# Side chains at the interface of a nanobody and an acyl carrier protein

The target is an acyl carrier protein from Streptomyces, and the binder is a nanobody (VHH) of 124 residues.

Target sequence: MTVPTVPTREEIVAQLAEILHEVAGVVPAEVTEEKSLVEELDVDSLAMAEVIVVAEERFGIELPEEEMKDMRTVLDIVIRVEKRAAS

Starting design: QVQLVESGGGLVQAGGSLRLSCAASERTSSFLTAGWFRQAPGKEREFVAAILIKYGVTDYADSVKGRFTISRDNNKNTISLQMNSLKPEDTAVYYCAAYKYPGRPRLAESYDHWGQGTQVTVSS

Modelled complex:
């Protein structure tokens, strides 16, 4: 069986929590969909860009760089990963 | 084996400018993040600037923001630090550093590859 499966939302959130921990020191248990990346998780712009690059690699997708300004919450990243992984 | 070599250090008067370069032994696109750190005598090494190689997004220590600019040159496999409006407190050995795997850009521990350093001296 070599066809990749589309990750569930729960799997995406778990992997993003790991990435956020590695890149920004975020406590993984604090990562929920509703959390603001800047205001609640203290993710700055460089860390945000690194999160996006790492997510692209781990999910095998491309996320438009110009959309980074529109990714305010964890959910904003999740929905874009879902959209691109389903393509 | 990655090697990083800094150049461009020297003596400059306060208010002057200096440009540091960091030559990498492999393509800079192989790095996730590159940065500059500095260490003055008797002080701990401190973060100066970092750049995410793929997208060119940068971050700076508050003490250098607005005066220093980190950049990358894809054609020459170099990372540069343009230093303007230099002050005596900028006097330090400047180190180029880089890493390939996710890390925290402001933390020296995240960086796997380090140069030998180049001296910058700013006279009053």
């Amino acid at each position: 069986m070599t066809v990749p499966t589309v990750p569930t939302r729960e799997e995406i959130v778990a992997q993003l929590a790991e990435i956020l921990h590695e890149v920004a020191g975020v406590v993984p248990a604090e990562v929920t969909e509703e959390k603001s990346l800047v205001e609640e998780l203290d993710v700055d712009s460089l860390a945000m860009a690194e999160v996006i690059v790492v997510a692209e690699e781990r999910f095998g997708i491309e996320l438009p760089e110009e959309e980074m300004k529109d990714m305010r919450t964890v959910l904003d990243i999740v929905i874009r990963v879902e959209k691109r992984a389903a393509s | 084996q990655v090697q990083l070599v800094e150049s461009g250090g020297g003596l400059v008067q306060a208010g002057g400018s200096l440009r540091l370069s960091c030559a990498a032994s492999e393509r800079t696109s192989s790095f996730l993040t590159a940065g500059w750190f500095r260490q003055a005598p008797g002080k701990e090494r401190e973060f100066v600037a970092a750049i995410l190689i793929k997208y060119g997004v940068t971050d700076y220590a508050d003490s250098v923001k607005g005066r220093f600019t980190i950049s990358r040159d894809n054609n020459k496999n170099t990372i540069s630090l343009q230093m303007n409006s230099l002050k005596p407190e900028d006097t330090a050995v400047y180190y180029c550093a880089a890493y390939k795997y996710p890390g925290r850009p402001r933390l020296a521990e995240s960086y796997d590859h380090w140069g030998q350093g180049t001296q910058v001296t700013v006279s009053s």

Residues are numbered sequentially along each chain, not by an antibody convention. Every structure here is a computed model and every outcome a prediction drawn from such models, with nothing measured.

The starting design sits on a largely helical face of the target. From CDR1, L32 rests against target E50 and V53, and T33 hydrogen bonds to E50. From CDR2, L52, Y55 and V57 cover a stretch that includes target L46, A49, V53 and M68, while binder K54 forms a salt bridge with target E56. From CDR3, Y99 and the backbone of G103 hydrogen bond to target E50, and P102, R104 and P105 add packing contacts.

Each round makes one substitution in the best design so far and is compared with that design.

## 1. P102G

Binder P102, in CDR3, lies against target E22 and V54. Replacing it with glycine is predicted to destabilize the complex greatly.

The model cannot place this variant reliably, so there are no new contacts to interpret. Proline restricts the backbone and glycine frees it, so the substitution may cost both packing and loop shape. P102 stays.

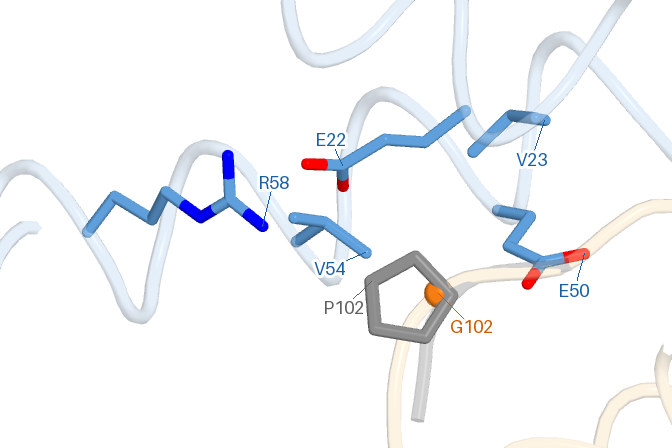
P102G with the old side chain in gray, the new residue in orange, and target E22, V23, E50, V54 and R58 in blue. Dashes in these pictures mark polar contacts in a single prediction; the description keeps to bonds found in a majority of the models.

## 2. Y55W

In CDR2, Y55 touches target V53, E65 and M68 and hydrogen bonds to E56. The tryptophan variant scores far above the starting design and becomes the best design so far.

W55 keeps the packing, gives up the hydrogen bond and also reaches target A49 and I52. This patch is mostly nonpolar, and it probably suits a more hydrophobic side chain better than one that ends in a hydroxyl.

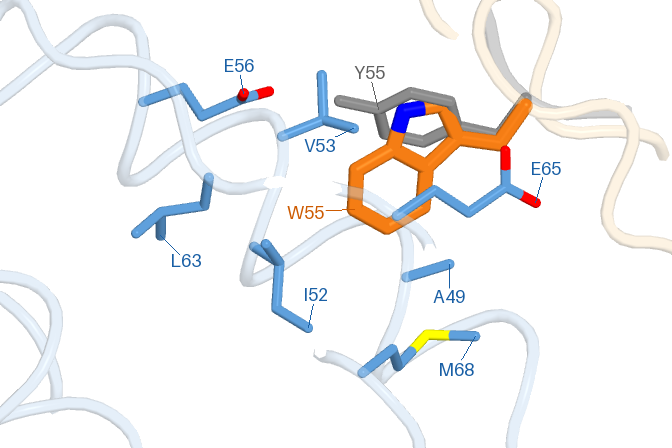
Y55W among target A49, I52, V53, E56, E65 and M68.

## 3. V57T

Binder V57, also in CDR2, contacts target L46 and A49. Threonine here is predicted to be neutral, and valine is retained.

T57 touches the same residues. The two side chains have nearly the same branched shape, which may matter more here than the exchange of a methyl for a hydroxyl.

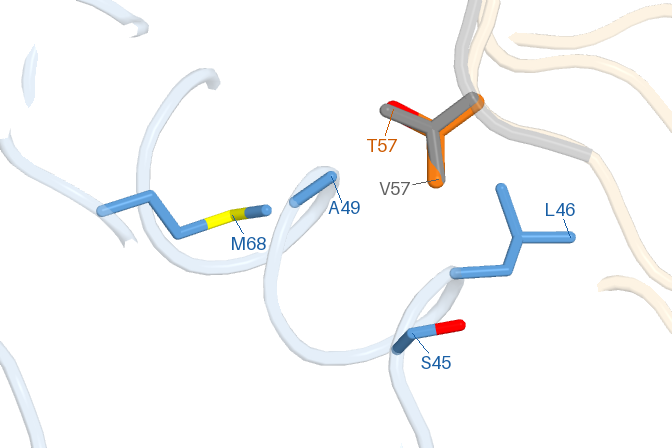
V57T beside target S45, L46, A49 and M68.

## 4. L32V

This round shortens the CDR1 leucine that rests on target E50 and V53. The result is a much poorer predicted binder and is set aside.

V32 still meets target E50 but no longer reaches V53. Valine is also hydrophobic, so the likely problem is its length and shape.

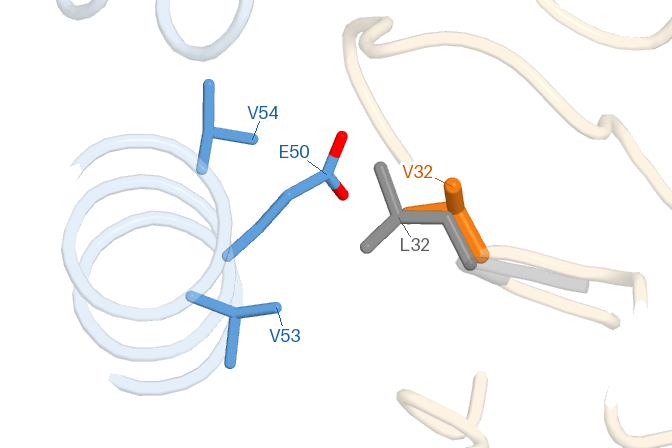
L32V with target E50, V53 and V54.

## 5. R104K

In the best design so far, R104 of CDR3 lies along target V23 and G25. Lysine scores about level with it, so arginine stays.

K104 only grazes the target from H21 to G25. Since looser packing costs nothing evident, the shared positive charge may be what counts against this acidic target, although no salt bridge is seen.

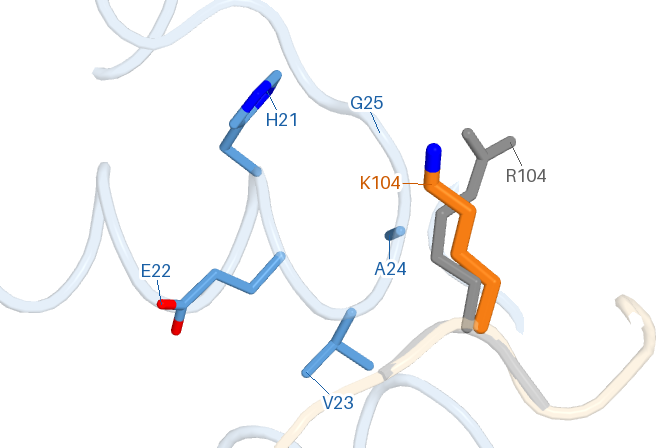
R104K alongside the target segment from H21 to G25.

## 6. L32F

Binder L32, in contact with target E50 and V53, now becomes an aromatic residue. The substitution is predicted to be strongly deleterious and is not kept.

F32 holds those contacts and adds target V54. Elsewhere, binder P105 gains contact with target E50, and binder R106 forms a salt bridge with target D44. However, binder W55 leaves target M68, and target E50 loses its packing with binder Y99 and its hydrogen bond to the G103 backbone. The ring seems to shift the whole interface, at a cost the new contacts do not repay.

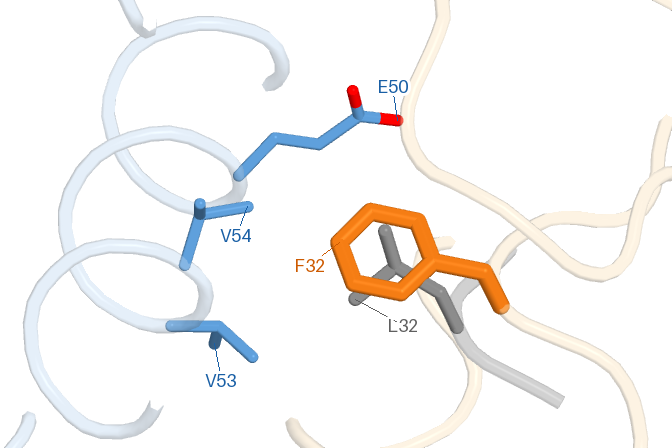
L32F facing target E50, V53 and V54.

## 7. G103D

Binder G103 hydrogen bonds to target E50 through its backbone. With aspartate in its place, the variant scores below the best design so far, and glycine remains.

The backbone hydrogen bond survives. A plausible cause of the drop is that D103 brings a negative charge near target E50 and E22, though the loop may also prefer a conformation that is easier for glycine.

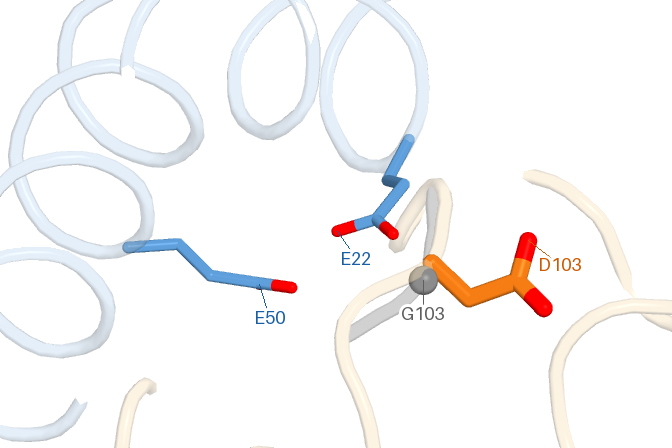
G103D near target E22 and E50.

## 8. R104Y

Tyrosine replaces the binder arginine that contacts target V23 and G25. This is predicted to destabilize the complex markedly, so R104 is retained.

Y104 lies against target E22, V23, A24 and G25 and hydrogen bonds to the G25 backbone. These broader contacts do not explain the result. Loss of the positive charge could, and that would agree with the tolerance for lysine.

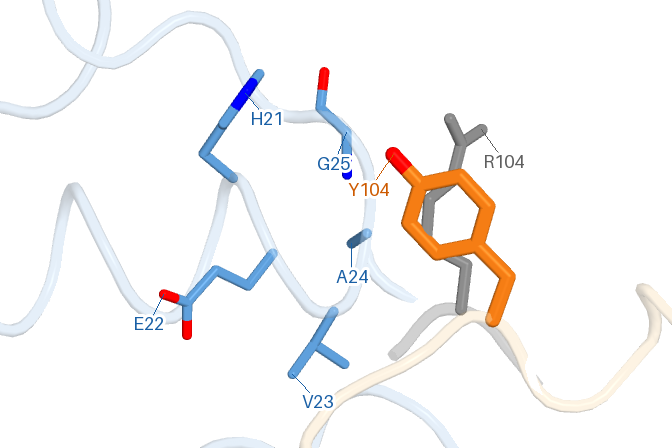
R104Y with target H21, E22, V23, A24 and G25.

## 9. I51V

Binder I51, in CDR2, makes only glancing contact with target L46. Trimming it to valine leaves the predicted stability of the complex about unchanged, and isoleucine stays.

V51 has no persistent contact with the target. The position probably contributes little to the interface directly.

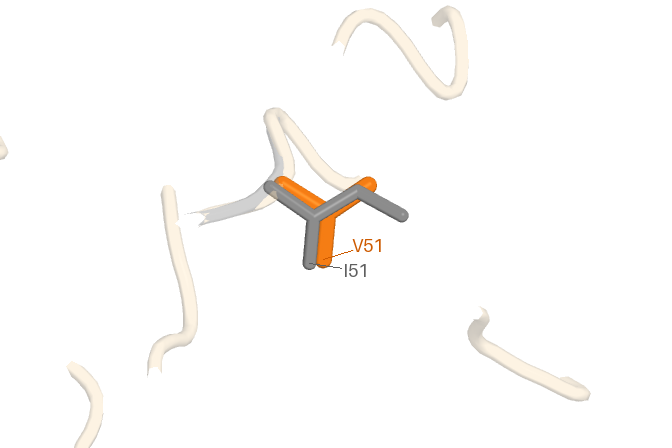
I51V, with no target residue near enough to be drawn.

## 10. L32H

Histidine takes the place of binder L32, which sits against target E50 and V53. The variant scores far below the best design so far and is dropped.

No dependable arrangement of the complex emerges, so contacts offer no explanation. A flat, polar ring is presumably a poor stand-in for an aliphatic side chain next to target V53.

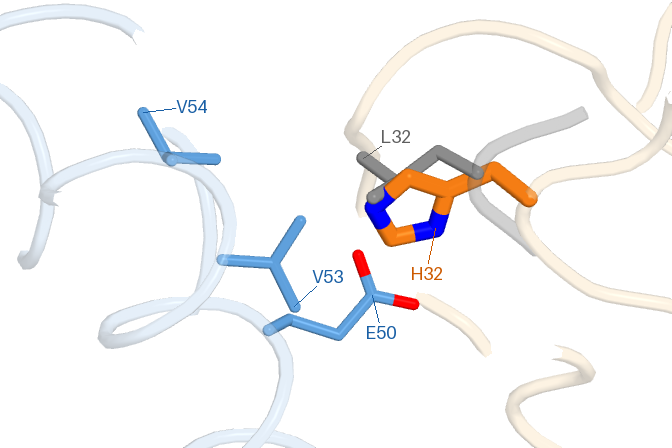
L32H shown with target E50, V53 and V54.

## 11. R104L

Binder R104, lying on target V23 and G25, is changed to leucine. The design is a far poorer predicted binder, and arginine is kept.

L104 contacts target V23 and A24, while binder T33 loses its hydrogen bond to target E50. Leucine and tyrosine differ in shape but are both uncharged, which again suggests that position 104 needs a positive charge.

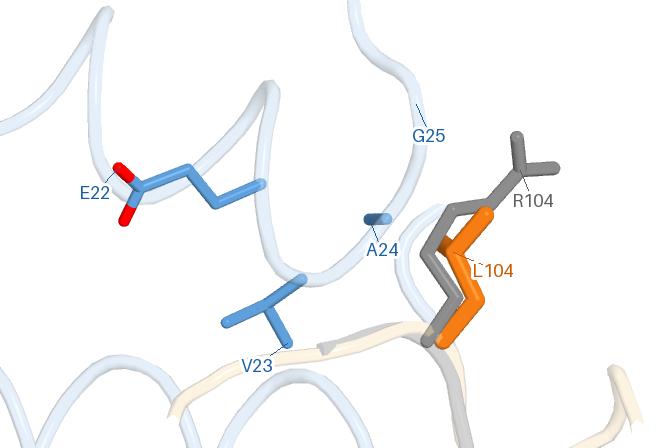
R104L next to target E22, V23, A24 and G25.

## 12. T33V

In CDR1, T33 hydrogen bonds to target E50, and valine puts a methyl where its hydroxyl was. The substitution is predicted to be beneficial and joins W55 in the best design so far.

V33 only brushes target E50, so the contacts alone do not account for the gain. One reading is that E50, with other hydrogen bond partners in CDR3, has little need of this one. A hydroxyl must shed water to enter an interface, and its bond may not cover that cost.

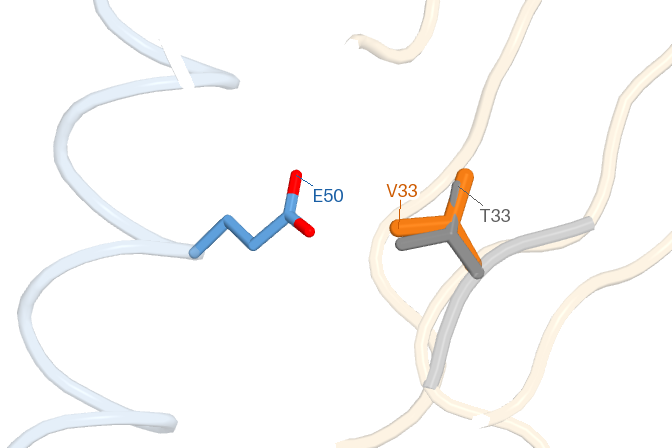
T33V beside target E50.

## 13. W55L

Binder W55 spans target A49, I52, V53, E65 and M68. Exchanging it for leucine is predicted to be neutral, and tryptophan is carried forward.

L55 touches only target V53 and E65. Its comparable score suggests that the gain in round 2 owes more to hydrophobic character, or to removing tyrosine's hydroxyl, than to the reach of the large ring. The comparison is indirect, because the binder now also carries V33.

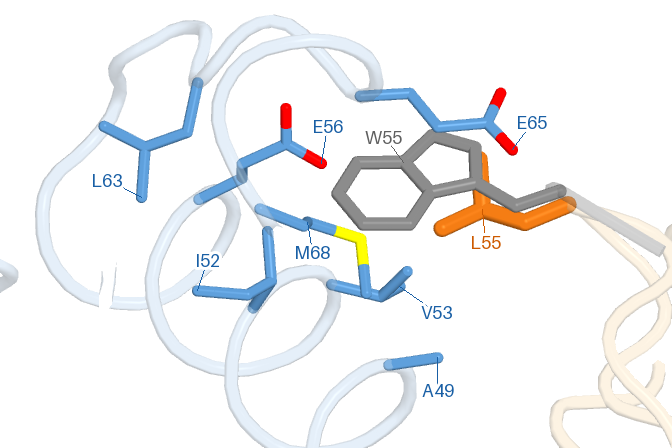
W55L among target A49, I52, V53, E65 and M68.

## 14. V33Y

Binder V33, in faint contact with target E50, is enlarged to tyrosine. The change is predicted to be highly deleterious, so valine stays.

Y33 presses on target L46 and E50, binder L32 gains target V54, and binder D59 is no longer close to the like charge of target D44. Against this, packing is lost between binder Y99 and target E50, and between binder R104 and target V23. The bulky ring probably crowds the site and unsettles CDR3.

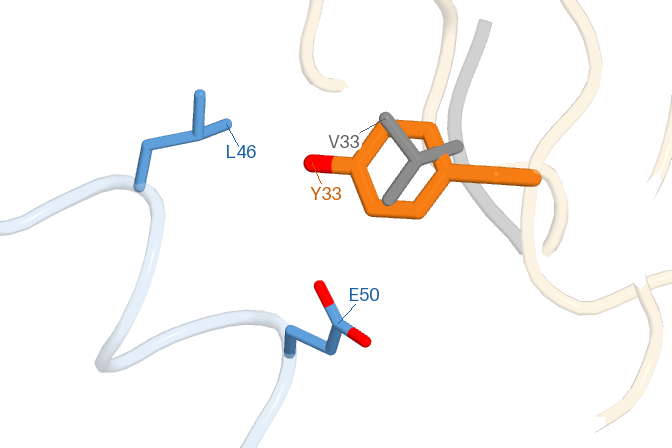
V33Y with target L46 and E50.

## 15. V57T

Threonine again replaces binder V57 against target L46 and A49, this time with V33 present in the binder. The variant scores about the same as the best design so far and is not adopted.

T57 keeps both contacts, as in round 3, which fits a position that responds mainly to shape. Binder L32 loses touch with target V53 at no evident cost, so that contact alone is unlikely to explain round 4.

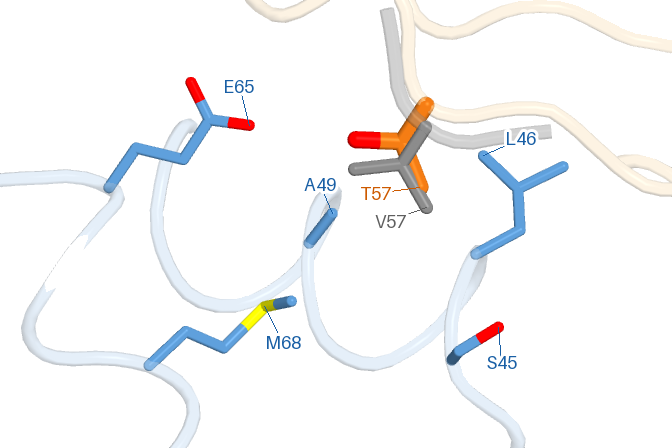
V57T near target S45, L46, A49, E65 and M68.

## 16. F31L

Binder F31 belongs to CDR1 but makes no lasting contact with the target. Leucine is predicted neither to stabilize nor to destabilize the complex, and phenylalanine remains.

L31 does not engage the target either, which is the likely reason the change matters so little.

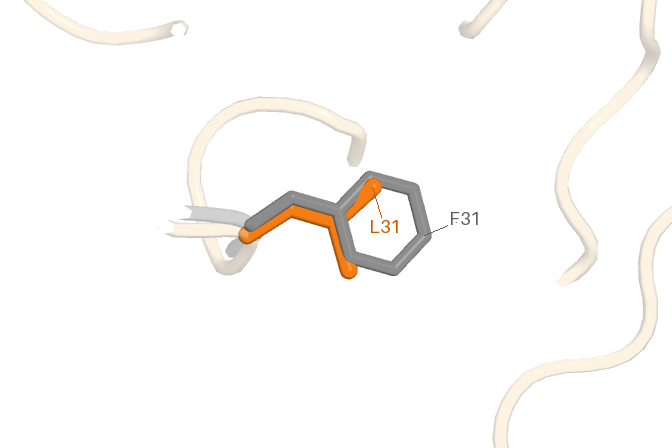
F31L, with no target residue within drawing distance.

## 17. V33L

Binder V33, which just reaches target E50, is lengthened to leucine. The result is a comparable predicted binder, and valine is kept.

L33 rests against target L46 and E50, the same residues that tyrosine touched. The site appears to have room for a somewhat longer aliphatic side chain, though the extra contact brings no predicted benefit.

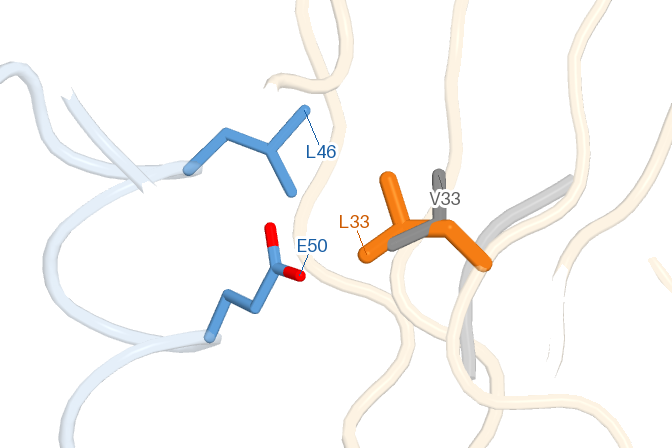
V33L facing target L46 and E50.

## The final design and what the predictions favor

The best design overall carries Y55W and T33V. It scores far above the starting design, and its interface is modelled with confidence.

Final design: QVQLVESGGGLVQAGGSLRLSCAASERTSSFLVAGWFRQAPGKEREFVAAILIKWGVTDYADSVKGRFTISRDNNKNTISLQMNSLKPEDTAVYYCAAYKYPGRPRLAESYDHWGQGTQVTVSS

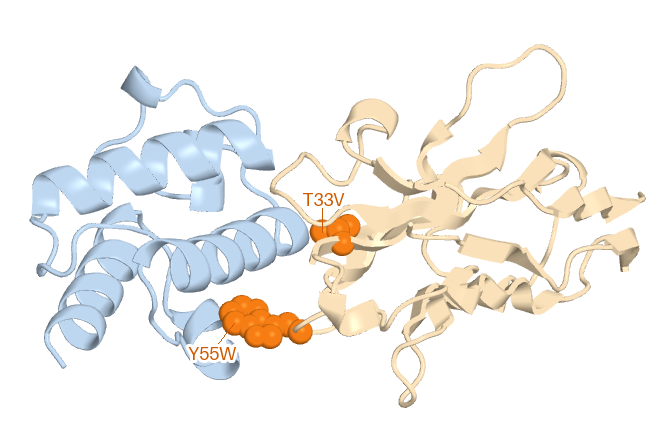
The whole final complex, with the target in pale blue, the binder in pale orange and the changed side chains, V33 and W55, as orange spheres.

The predictions favor hydrophobic cover for the target surface formed by L46, A49, I52, V53 and M68. Binder L32, L52, W55, V57 and P105 supply it. At position 55, tryptophan is strongly preferred to tyrosine, and leucine does about as well as tryptophan. Position 57 accepts valine or threonine. Position 32 is much stricter, with valine, phenylalanine and histidine all scoring far below leucine.

Around target E50, the favored design keeps hydrogen bonds from binder Y99 and the G103 backbone. Binder position 33 does best with valine or leucine, less well with threonine and poorly with tyrosine. In CDR3, the predictions prefer proline to glycine at 102, glycine to aspartate at 103, and a positive residue, arginine or lysine, at 104. The salt bridge from binder K54 to target E56 persists, though no round tests it, and conservative substitutions at binder positions 31 and 51 make little difference.

The models argue against aromatic bulk at binder positions 32 and 33, and against loosening CDR3 or making it less positive. Added contacts are an unreliable guide on this target, since several variants that touch more of it are much poorer predicted binders.